Tuning a nanobody against a PepSY domain protein

The target is a PepSY domain-containing protein from Halalkalibacter, possibly one domain of a longer chain. The site combines a helical stretch near its N-terminus with a set of beta strands.

Target sequence: MSIGIWLQNKKGPQNITPETALKKVKKAMQPTHHISGSWIHMVPETVTRQSIDYHVYRGGISTATDTGTVQYEFLVATNSGTIIELKPL

Starting nanobody sequence: EVQLVESGGGLVQTGDSLRLSCAASGSIFNFVFVAWFRQAPGKQRELVARVFSGGSTEYADFAKVRFTISRDTAKQTVYLQMSSLRPEDTAVYYCAVAWNDFLYWGQGTQVTVSS

The predicted pose of the binder on its target:
Amino acid sequence: MSIGIWLQNKKGPQNITPETALKKVKKAMQPTHHISGSWIHMVPETVTRQSIDYHVYRGGISTATDTGTVQYEFLVATNSGTIIELKPL
Amino acid sequence: EVQLVESGGGLVQTGDSLRLSCAASGSIFNFVFVAWFRQAPGKQRELVARVFSGGSTEYADFAKVRFTISRDTAKQTVYLQMSSLRPEDTAVYYCAVAWNDFLYWGQGTQVTVSS
Repeated sequence: MSIGIWLQNKKGPQNITPETALKKVKKAMQPTHHISGSWIHMVPETVTRQSIDYHVYRGGISTATDTGTVQYEFLVATNSGTIIELKPL
Repeated sequence: EVQLVESGGGLVQTGDSLRLSCAASGSIFNFVFVAWFRQAPGKQRELVARVFSGGSTEYADFAKVRFTISRDTAKQTVYLQMSSLRPEDTAVYYCAVAWNDFLYWGQGTQVTVSS
């Protein structure tokens, strides 16, 4: 039971939660990266890519490598968790 | 940018106590809450305890008697004191911070309780 997580999520029924969105990004990266931290901005935003508007959550993943830390920033669609963008900072 | 570092995990025996620490780099003085979550193999992540900026606390039912969350504002550190540990407490324990409209997670620290 995740009462605290559910109570923190103020998104409408058409959006996945920010926590679920972050979990999907981590799952996509974990096979090839050592994740050392993460964040997500819980307020959705609209971005335009290739003339298409997306409703997204913005967040970040910190990864550990042999030479230090690499930080990534992502955009994921709020309706599905599809990764729209994932780039190193 | 905020980075969270959990520590204090390890291998312990049933009945032992353990104190977990969550230290933040960067400024989190106006956080909404700091929380501990745990995830056992094959199970969903679940809230253990959280403390709000005003000092009020919330505990999962399994944690109400045996665990205590506390904070040291001078050190930007939040603790989870775990007592009377049982094998079912075995999990990766994660620190999370809600600050502004952002949710930050650390890497997690493993706690293993042997029978």

Residues are numbered sequentially along each chain, not by an antibody scheme. Every structure and outcome here comes from computer prediction, and none from a laboratory measurement.

At the start, the binder's Asp101, Leu103 and Trp105 form backbone hydrogen bonds with the target's Met42, Ile40 and Ser38, much as neighbouring strands pair in a sheet. The binder's Phe102 and Tyr104 rest against target Trp39. This design serves as the current lead until a candidate improves on it.

What happens when CDR2 takes R50G and E58Q? Computed binding goes up, and both substitutions are kept. Neither old side chain held the target steadily. Now Gly50 grazes target Ile3, while Gln58 lies against target Ser2 and hydrogen bonds to the Ile3 backbone. The binder's Phe33 also meets target Ile3 and Leu7, and its Arg45 forms a salt bridge with target Glu19. Removing the long arginine may make room for the helix, though the two changes are not tested separately.

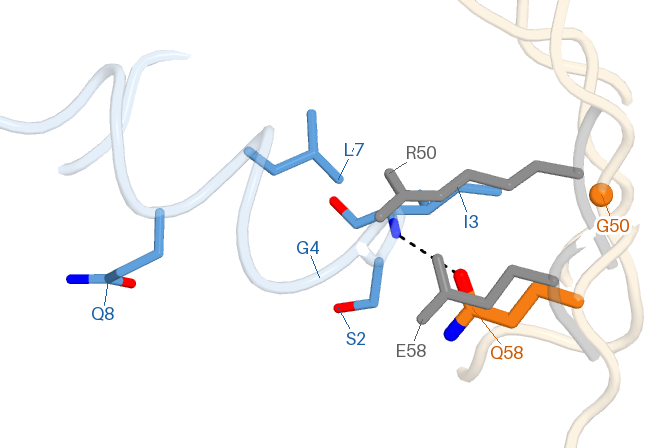
E58Q and R50G beside target Ser2, Ile3 and Leu7, with old side chains gray, new ones orange and target residues blue. Only one of the repeated predictions is pictured each time, with dashes for its possible hydrogen bonds; the text goes by what most predictions agree on, which may be fewer bonds.

How does the lead respond to V32I in CDR1 with D101N in CDR3? Predicted affinity is far lower, and no reliable complex emerges. In the lead, Val32 touches target Trp6, and Asp101 adds a salt bridge with target Lys10 to its backbone bond. Asparagine lacks the charge for that bridge and isoleucine adds bulk, so either could be responsible.

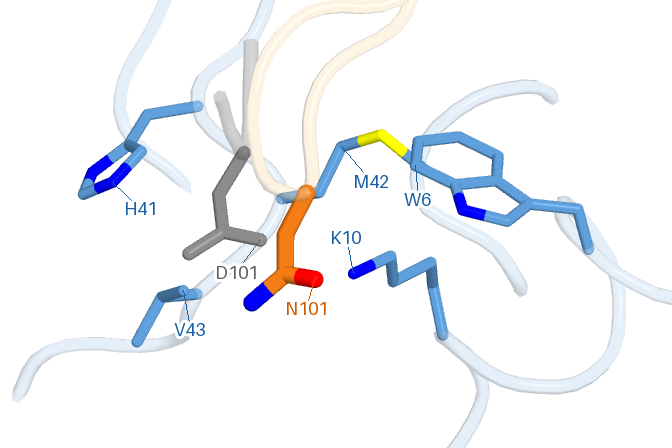
D101N, overlaid on the lead's pose, near target Trp6, Lys10 and Met42.

What about A35P in CDR1 with G50Q in CDR2? This candidate is a much poorer predicted binder, with no dependable placement on the target. Ala35 and Gly50 both sit at the edge of contact with target Ile3. Glutamine might crowd that spot, and proline might disturb the binder's own backbone.

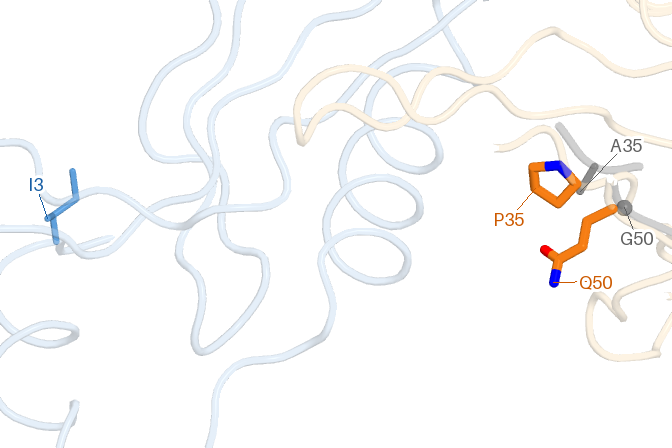
G50Q and A35P around target Ile3.

Where do G50Y and D101P take the design? The modelled interaction gets much weaker, and the pose becomes uncertain. Tyrosine puts a large ring where glycine just reached target Ile3. Proline removes the charge facing target Lys10 and constrains the backbone that pairs with Met42. Both are plausible causes.

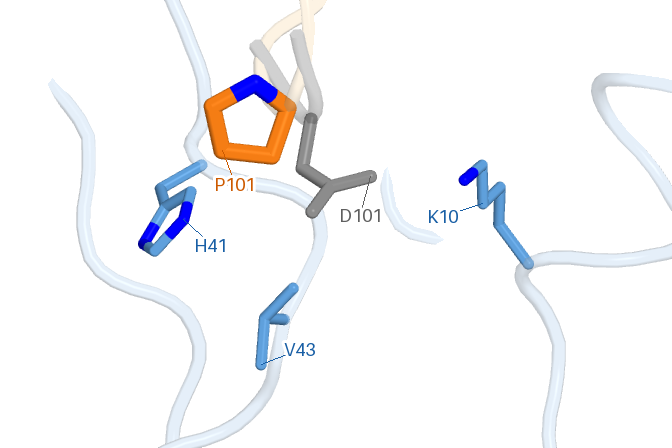
D101P, overlaid on the lead's pose, near target Lys10, His41 and Val43.

What follows from F52V in CDR2 and N100T in CDR3? Computed binding drops sharply, leaving no trustworthy pose. Phe52 had covered target Ser2 and Ile3, while Asn100 only brushed Trp6. Valine may be too short to reach Ile3, but the threonine could also contribute.

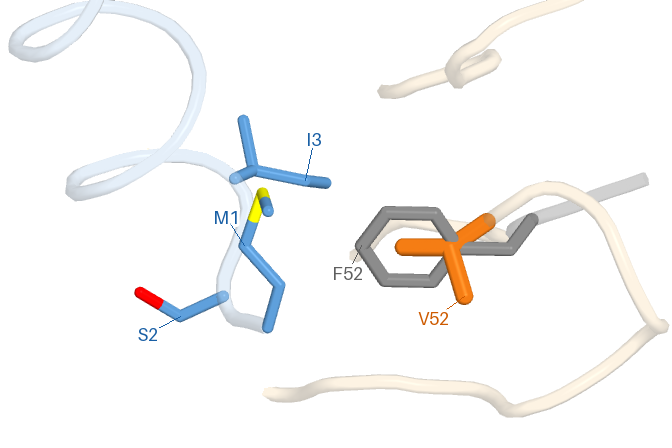
F52V, overlaid on the lead's pose, beside target Met1, Ser2 and Ile3.

How does F102W fare alone in CDR3? Predicted affinity is higher, and this candidate becomes the current lead. Tryptophan keeps phenylalanine's contacts with target Trp39 and His41 and extends to Ile40. Its broader ring system probably covers more of the strand's surface.

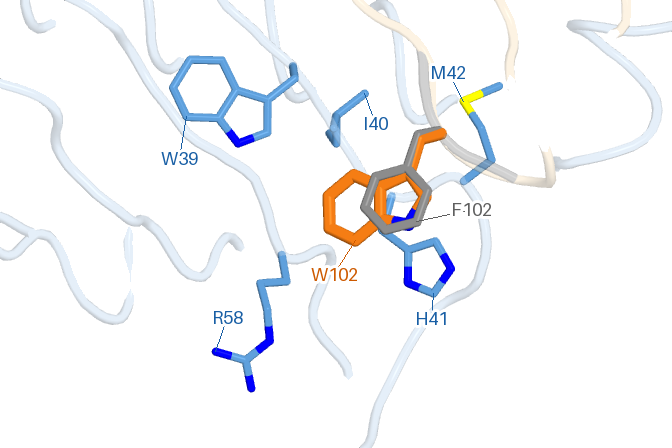
F102W among target Trp39, Ile40, His41 and Arg58.

And the neighbouring substitution D101W? The modelled interaction is far weaker, with no convincing bound arrangement. Aspartate paired with target Lys10 and touched Val43, whereas tryptophan is bulky and uncharged. This single change shows that the position is sensitive. Lost charge would also fit the asparagine and proline candidates, although crowding may contribute here.

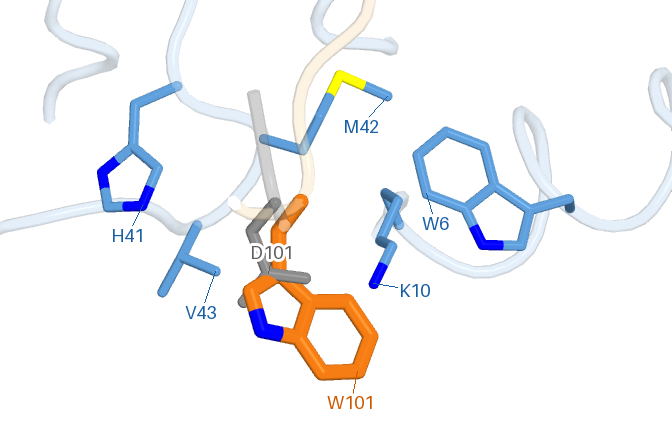
D101W, overlaid on the lead's pose, near target Lys10, Met42 and Val43.

What does A35M do by itself? It makes a much poorer predicted binder that cannot be placed with confidence. Alanine only skims target Ile3, and a longer greasy side chain might seem a way to reach further. The result suggests instead that there is little spare room, either against the target or within the nanobody.

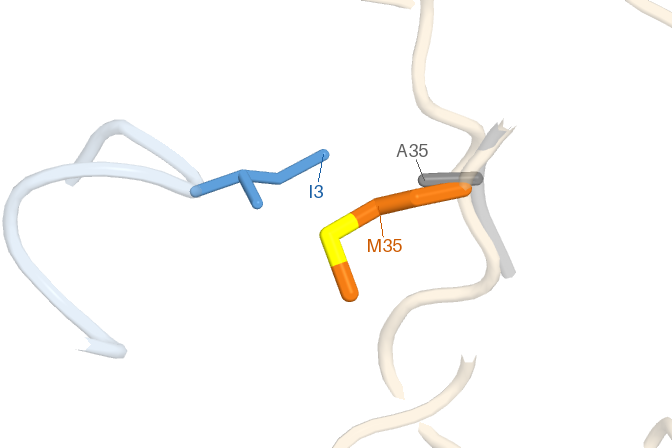
A35M, overlaid on the lead's pose, next to target Ile3.

What comes of combining F52H, N100A and L103A? Computed binding falls steeply, and the complex is left unresolved. Histidine puts a more polar ring where Phe52 met target Ile3. The alanines remove Asn100's light touch on target Trp6 and the Leu103 side chain that lay against Met42. Lost hydrophobic contact is a reasonable guess, but the blame cannot be divided.

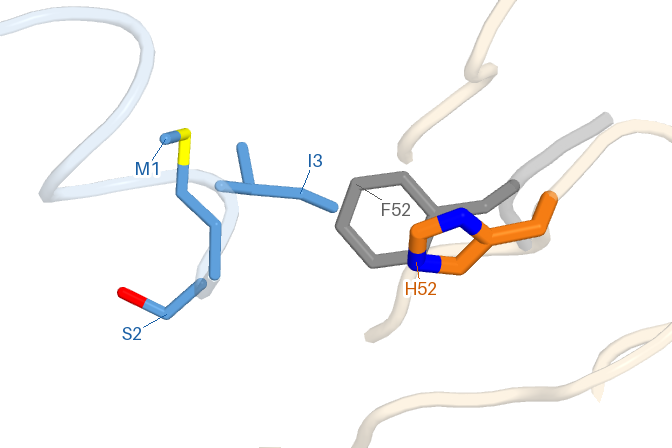
F52H, overlaid on the lead's pose, beside target Met1, Ser2 and Ile3.

How do A35W and Q58H work together? Predicted affinity is much lower, without a credible pose. Tryptophan is even larger than the methionine tried at binder position 35, so crowding near target Ile3 is again plausible. Histidine may also miss the hydrogen bond that Gln58 makes to the Ile3 backbone.

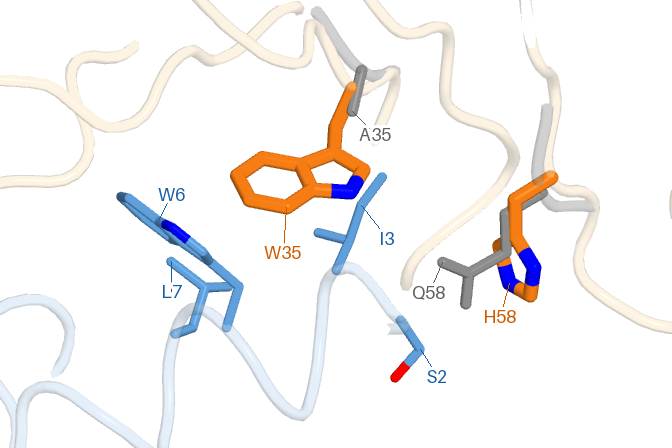
Q58H and A35W, overlaid on the lead's pose, near target Ser2, Ile3, Trp6 and Leu7.

What is the effect of F52L alone? The modelled interaction gets stronger, and the substitution is carried forward. Leucine gives up phenylalanine's contact with target Ser2 but holds on to Ile3, and the binder's framework residue Phe37 now reaches target Leu7. Smaller than phenylalanine, longer than valine and greasier than histidine, leucine may let the helix settle more closely.

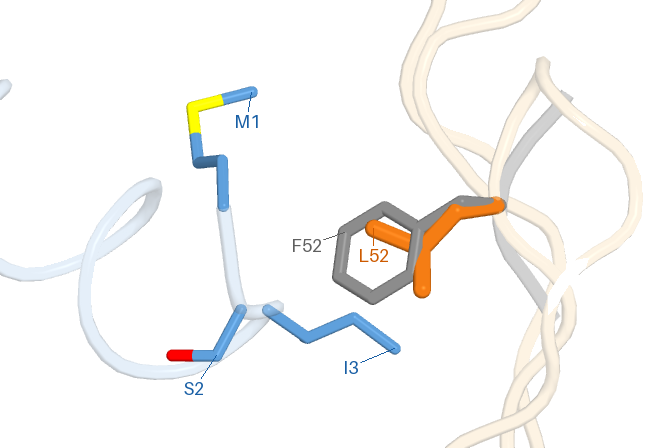
F52L beside target Met1, Ser2 and Ile3.

What if L52F, Q58E and W102F restore three starting residues? Computed binding goes down. Phe52 still touches target Ile3, and Glu58 makes the same contacts as glutamine. However, Phe102 no longer reaches target Ile40, and the binder's Phe37 loses Leu7. These losses mirror the earlier gains from tryptophan and leucine, while the importance of position 58 stays unclear.

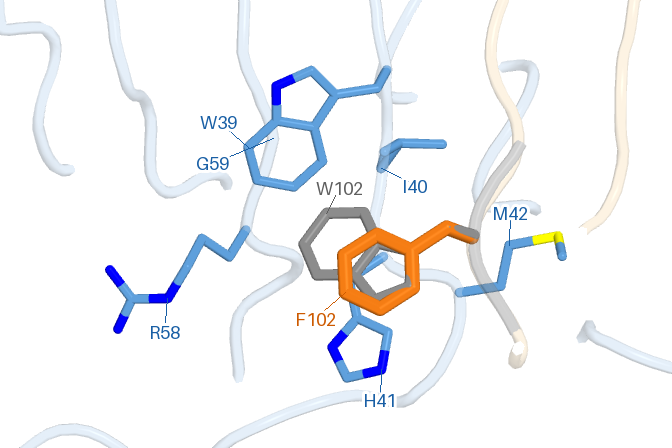
W102F among target Trp39, Ile40 and His41.

Next, what do G50S, L52N and Y104G bring? The candidate is a far poorer predicted binder. Ser50 grazes target Ile3 just as glycine did, but polar Asn52 has no stable contact. In CDR3, Gly104 only skims target Ser38 and Trp39, where tyrosine had rested on Trp39. The binder's Phe37 also leaves target Leu7. Thinner packing on both helix and strand probably explains the decline.

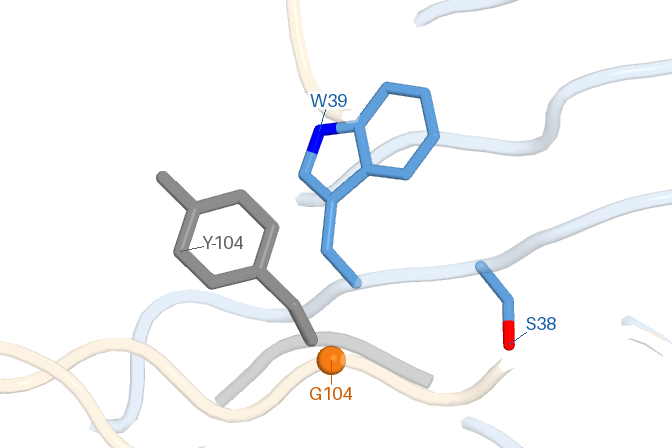
Y104G next to target Ser38 and Trp39.

How about V32I, W102R and L103I together? Predicted affinity is far lower, and no pose can be trusted. Arginine replaces the ring covering target Trp39, Ile40 and His41 with a flexible, charged chain, which seems a poor match. The isoleucines also reshape side chains that touched target Trp6 and Met42, so arginine is only a suspect.

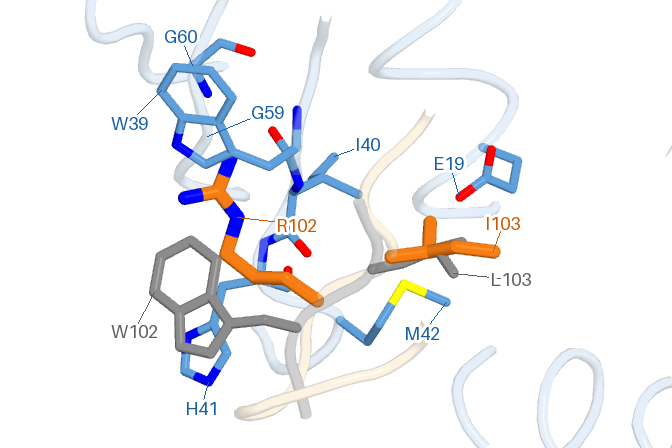
L103I and W102R, overlaid on the lead's pose, near target Trp39, Ile40, His41 and Met42.

What does L103I do when paired with N30S in CDR1? Computed binding is essentially unchanged, and the lead stays. Binder position 30 has no lasting target contact with either residue. Ile103 keeps the backbone bond to target Ile40 and trades side-chain contact with Met42 for Trp6. Isoleucine thus appears tolerated, pointing suspicion at the other substitutions in the previous candidate.

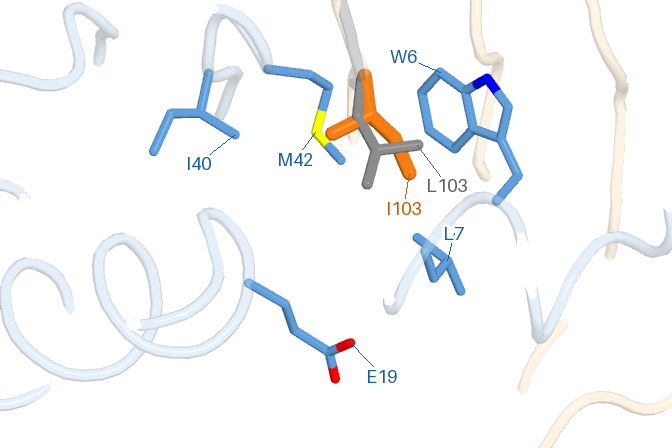
L103I among target Trp6, Ile40 and Met42.

And when L103I comes with F29S and V34A in CDR1? This is a better predicted binder, and all three substitutions are kept. Ile103 again leaves target Met42 and stays bonded to Ile40, but now packs against both Trp6 and Leu7. The binder's Gln58 gains a hydrogen bond to the target's Met1 backbone and Trp102 reaches target Arg58, while Val32 loses Trp6. Positions 29 and 34 have no steady target contact before or after, so any effect of theirs is probably indirect. No single substitution can take the credit.

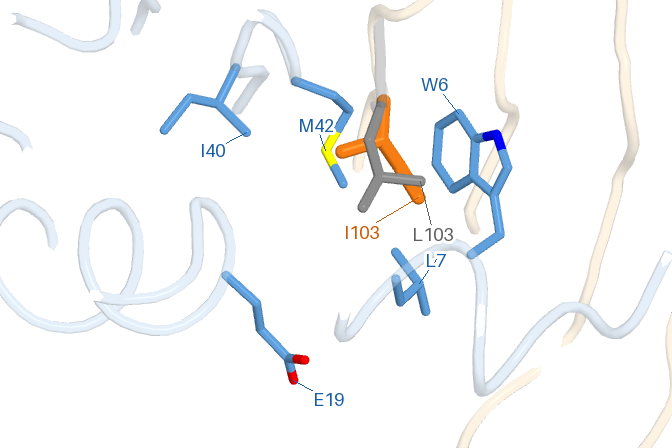
L103I with target Trp6, Leu7, Ile40 and Met42.

What does G50E do on its own? The modelled interaction gets much weaker, despite new contacts. Where glycine just touched target Ile3, glutamate packs against Ser2 and Ile3 and hydrogen bonds to both. The binder's Phe37 shifts from target Leu7 to Ile3, and Ile103 picks up Met42, but Leu52 loses Ile3 and Gln58 loses its bond to Met1. A charged group beside a hydrophobic residue seems to displace more useful interactions than it supplies.

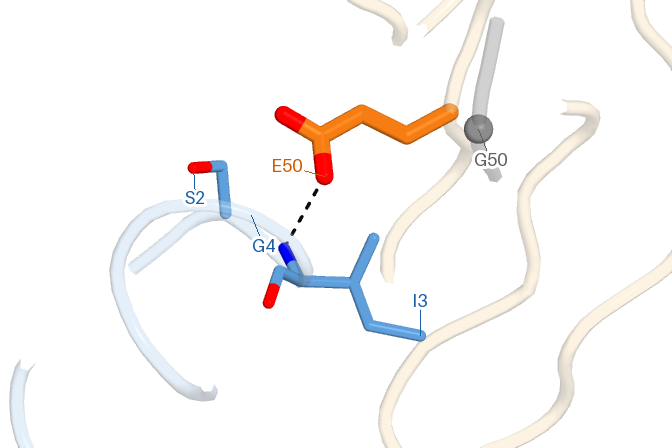
G50E beside target Ser2, Ile3 and Gly4.

The best design overall carries F29S, V34A, R50G, F52L, E58Q, F102W and L103I. Its predicted affinity is far higher than the starting design's, and its interface is modelled with confidence.

Final nanobody sequence: EVQLVESGGGLVQTGDSLRLSCAASGSISNFVFAAWFRQAPGKQRELVAGVLSGGSTQYADFAKVRFTISRDTAKQTVYLQMSSLRPEDTAVYYCAVAWNDWIYWGQGTQVTVSS

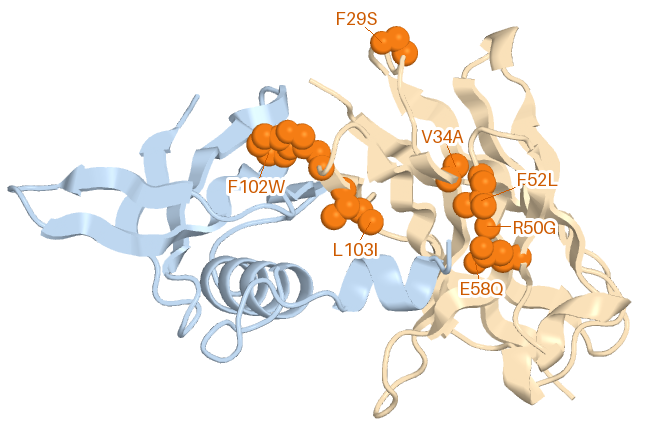
The whole final complex, with the target pale blue, the binder pale orange and side chains that differ from the start as orange spheres.

Along the target's strand, the predictions favor backbone pairing through binder positions 101, 103 and 105, with aromatic side chains over target Trp39. Tryptophan suits position 102, and Tyr104 is worth keeping. Position 103 accepts leucine or isoleucine. Aspartate is the safest choice at 101, although its salt bridge to target Lys10 is not among the final contacts.

Around the target's Ile3, Trp6 and Leu7, they favor a hydrophobic surface built from the binder's Phe33, Phe37, Leu47, Leu52, Ala98, Ile103 and Trp105, with small residues at 35 and 50. Polar partners belong at the edges, where binder Gln58 bonds to the target's N-terminal backbone and Arg45 pairs with target Glu19. The predictions discourage bulk at 35, charge at 50 or in place of the ring at 102, short or polar residues at 52, and new hydrogen bonds bought at the cost of hydrophobic packing.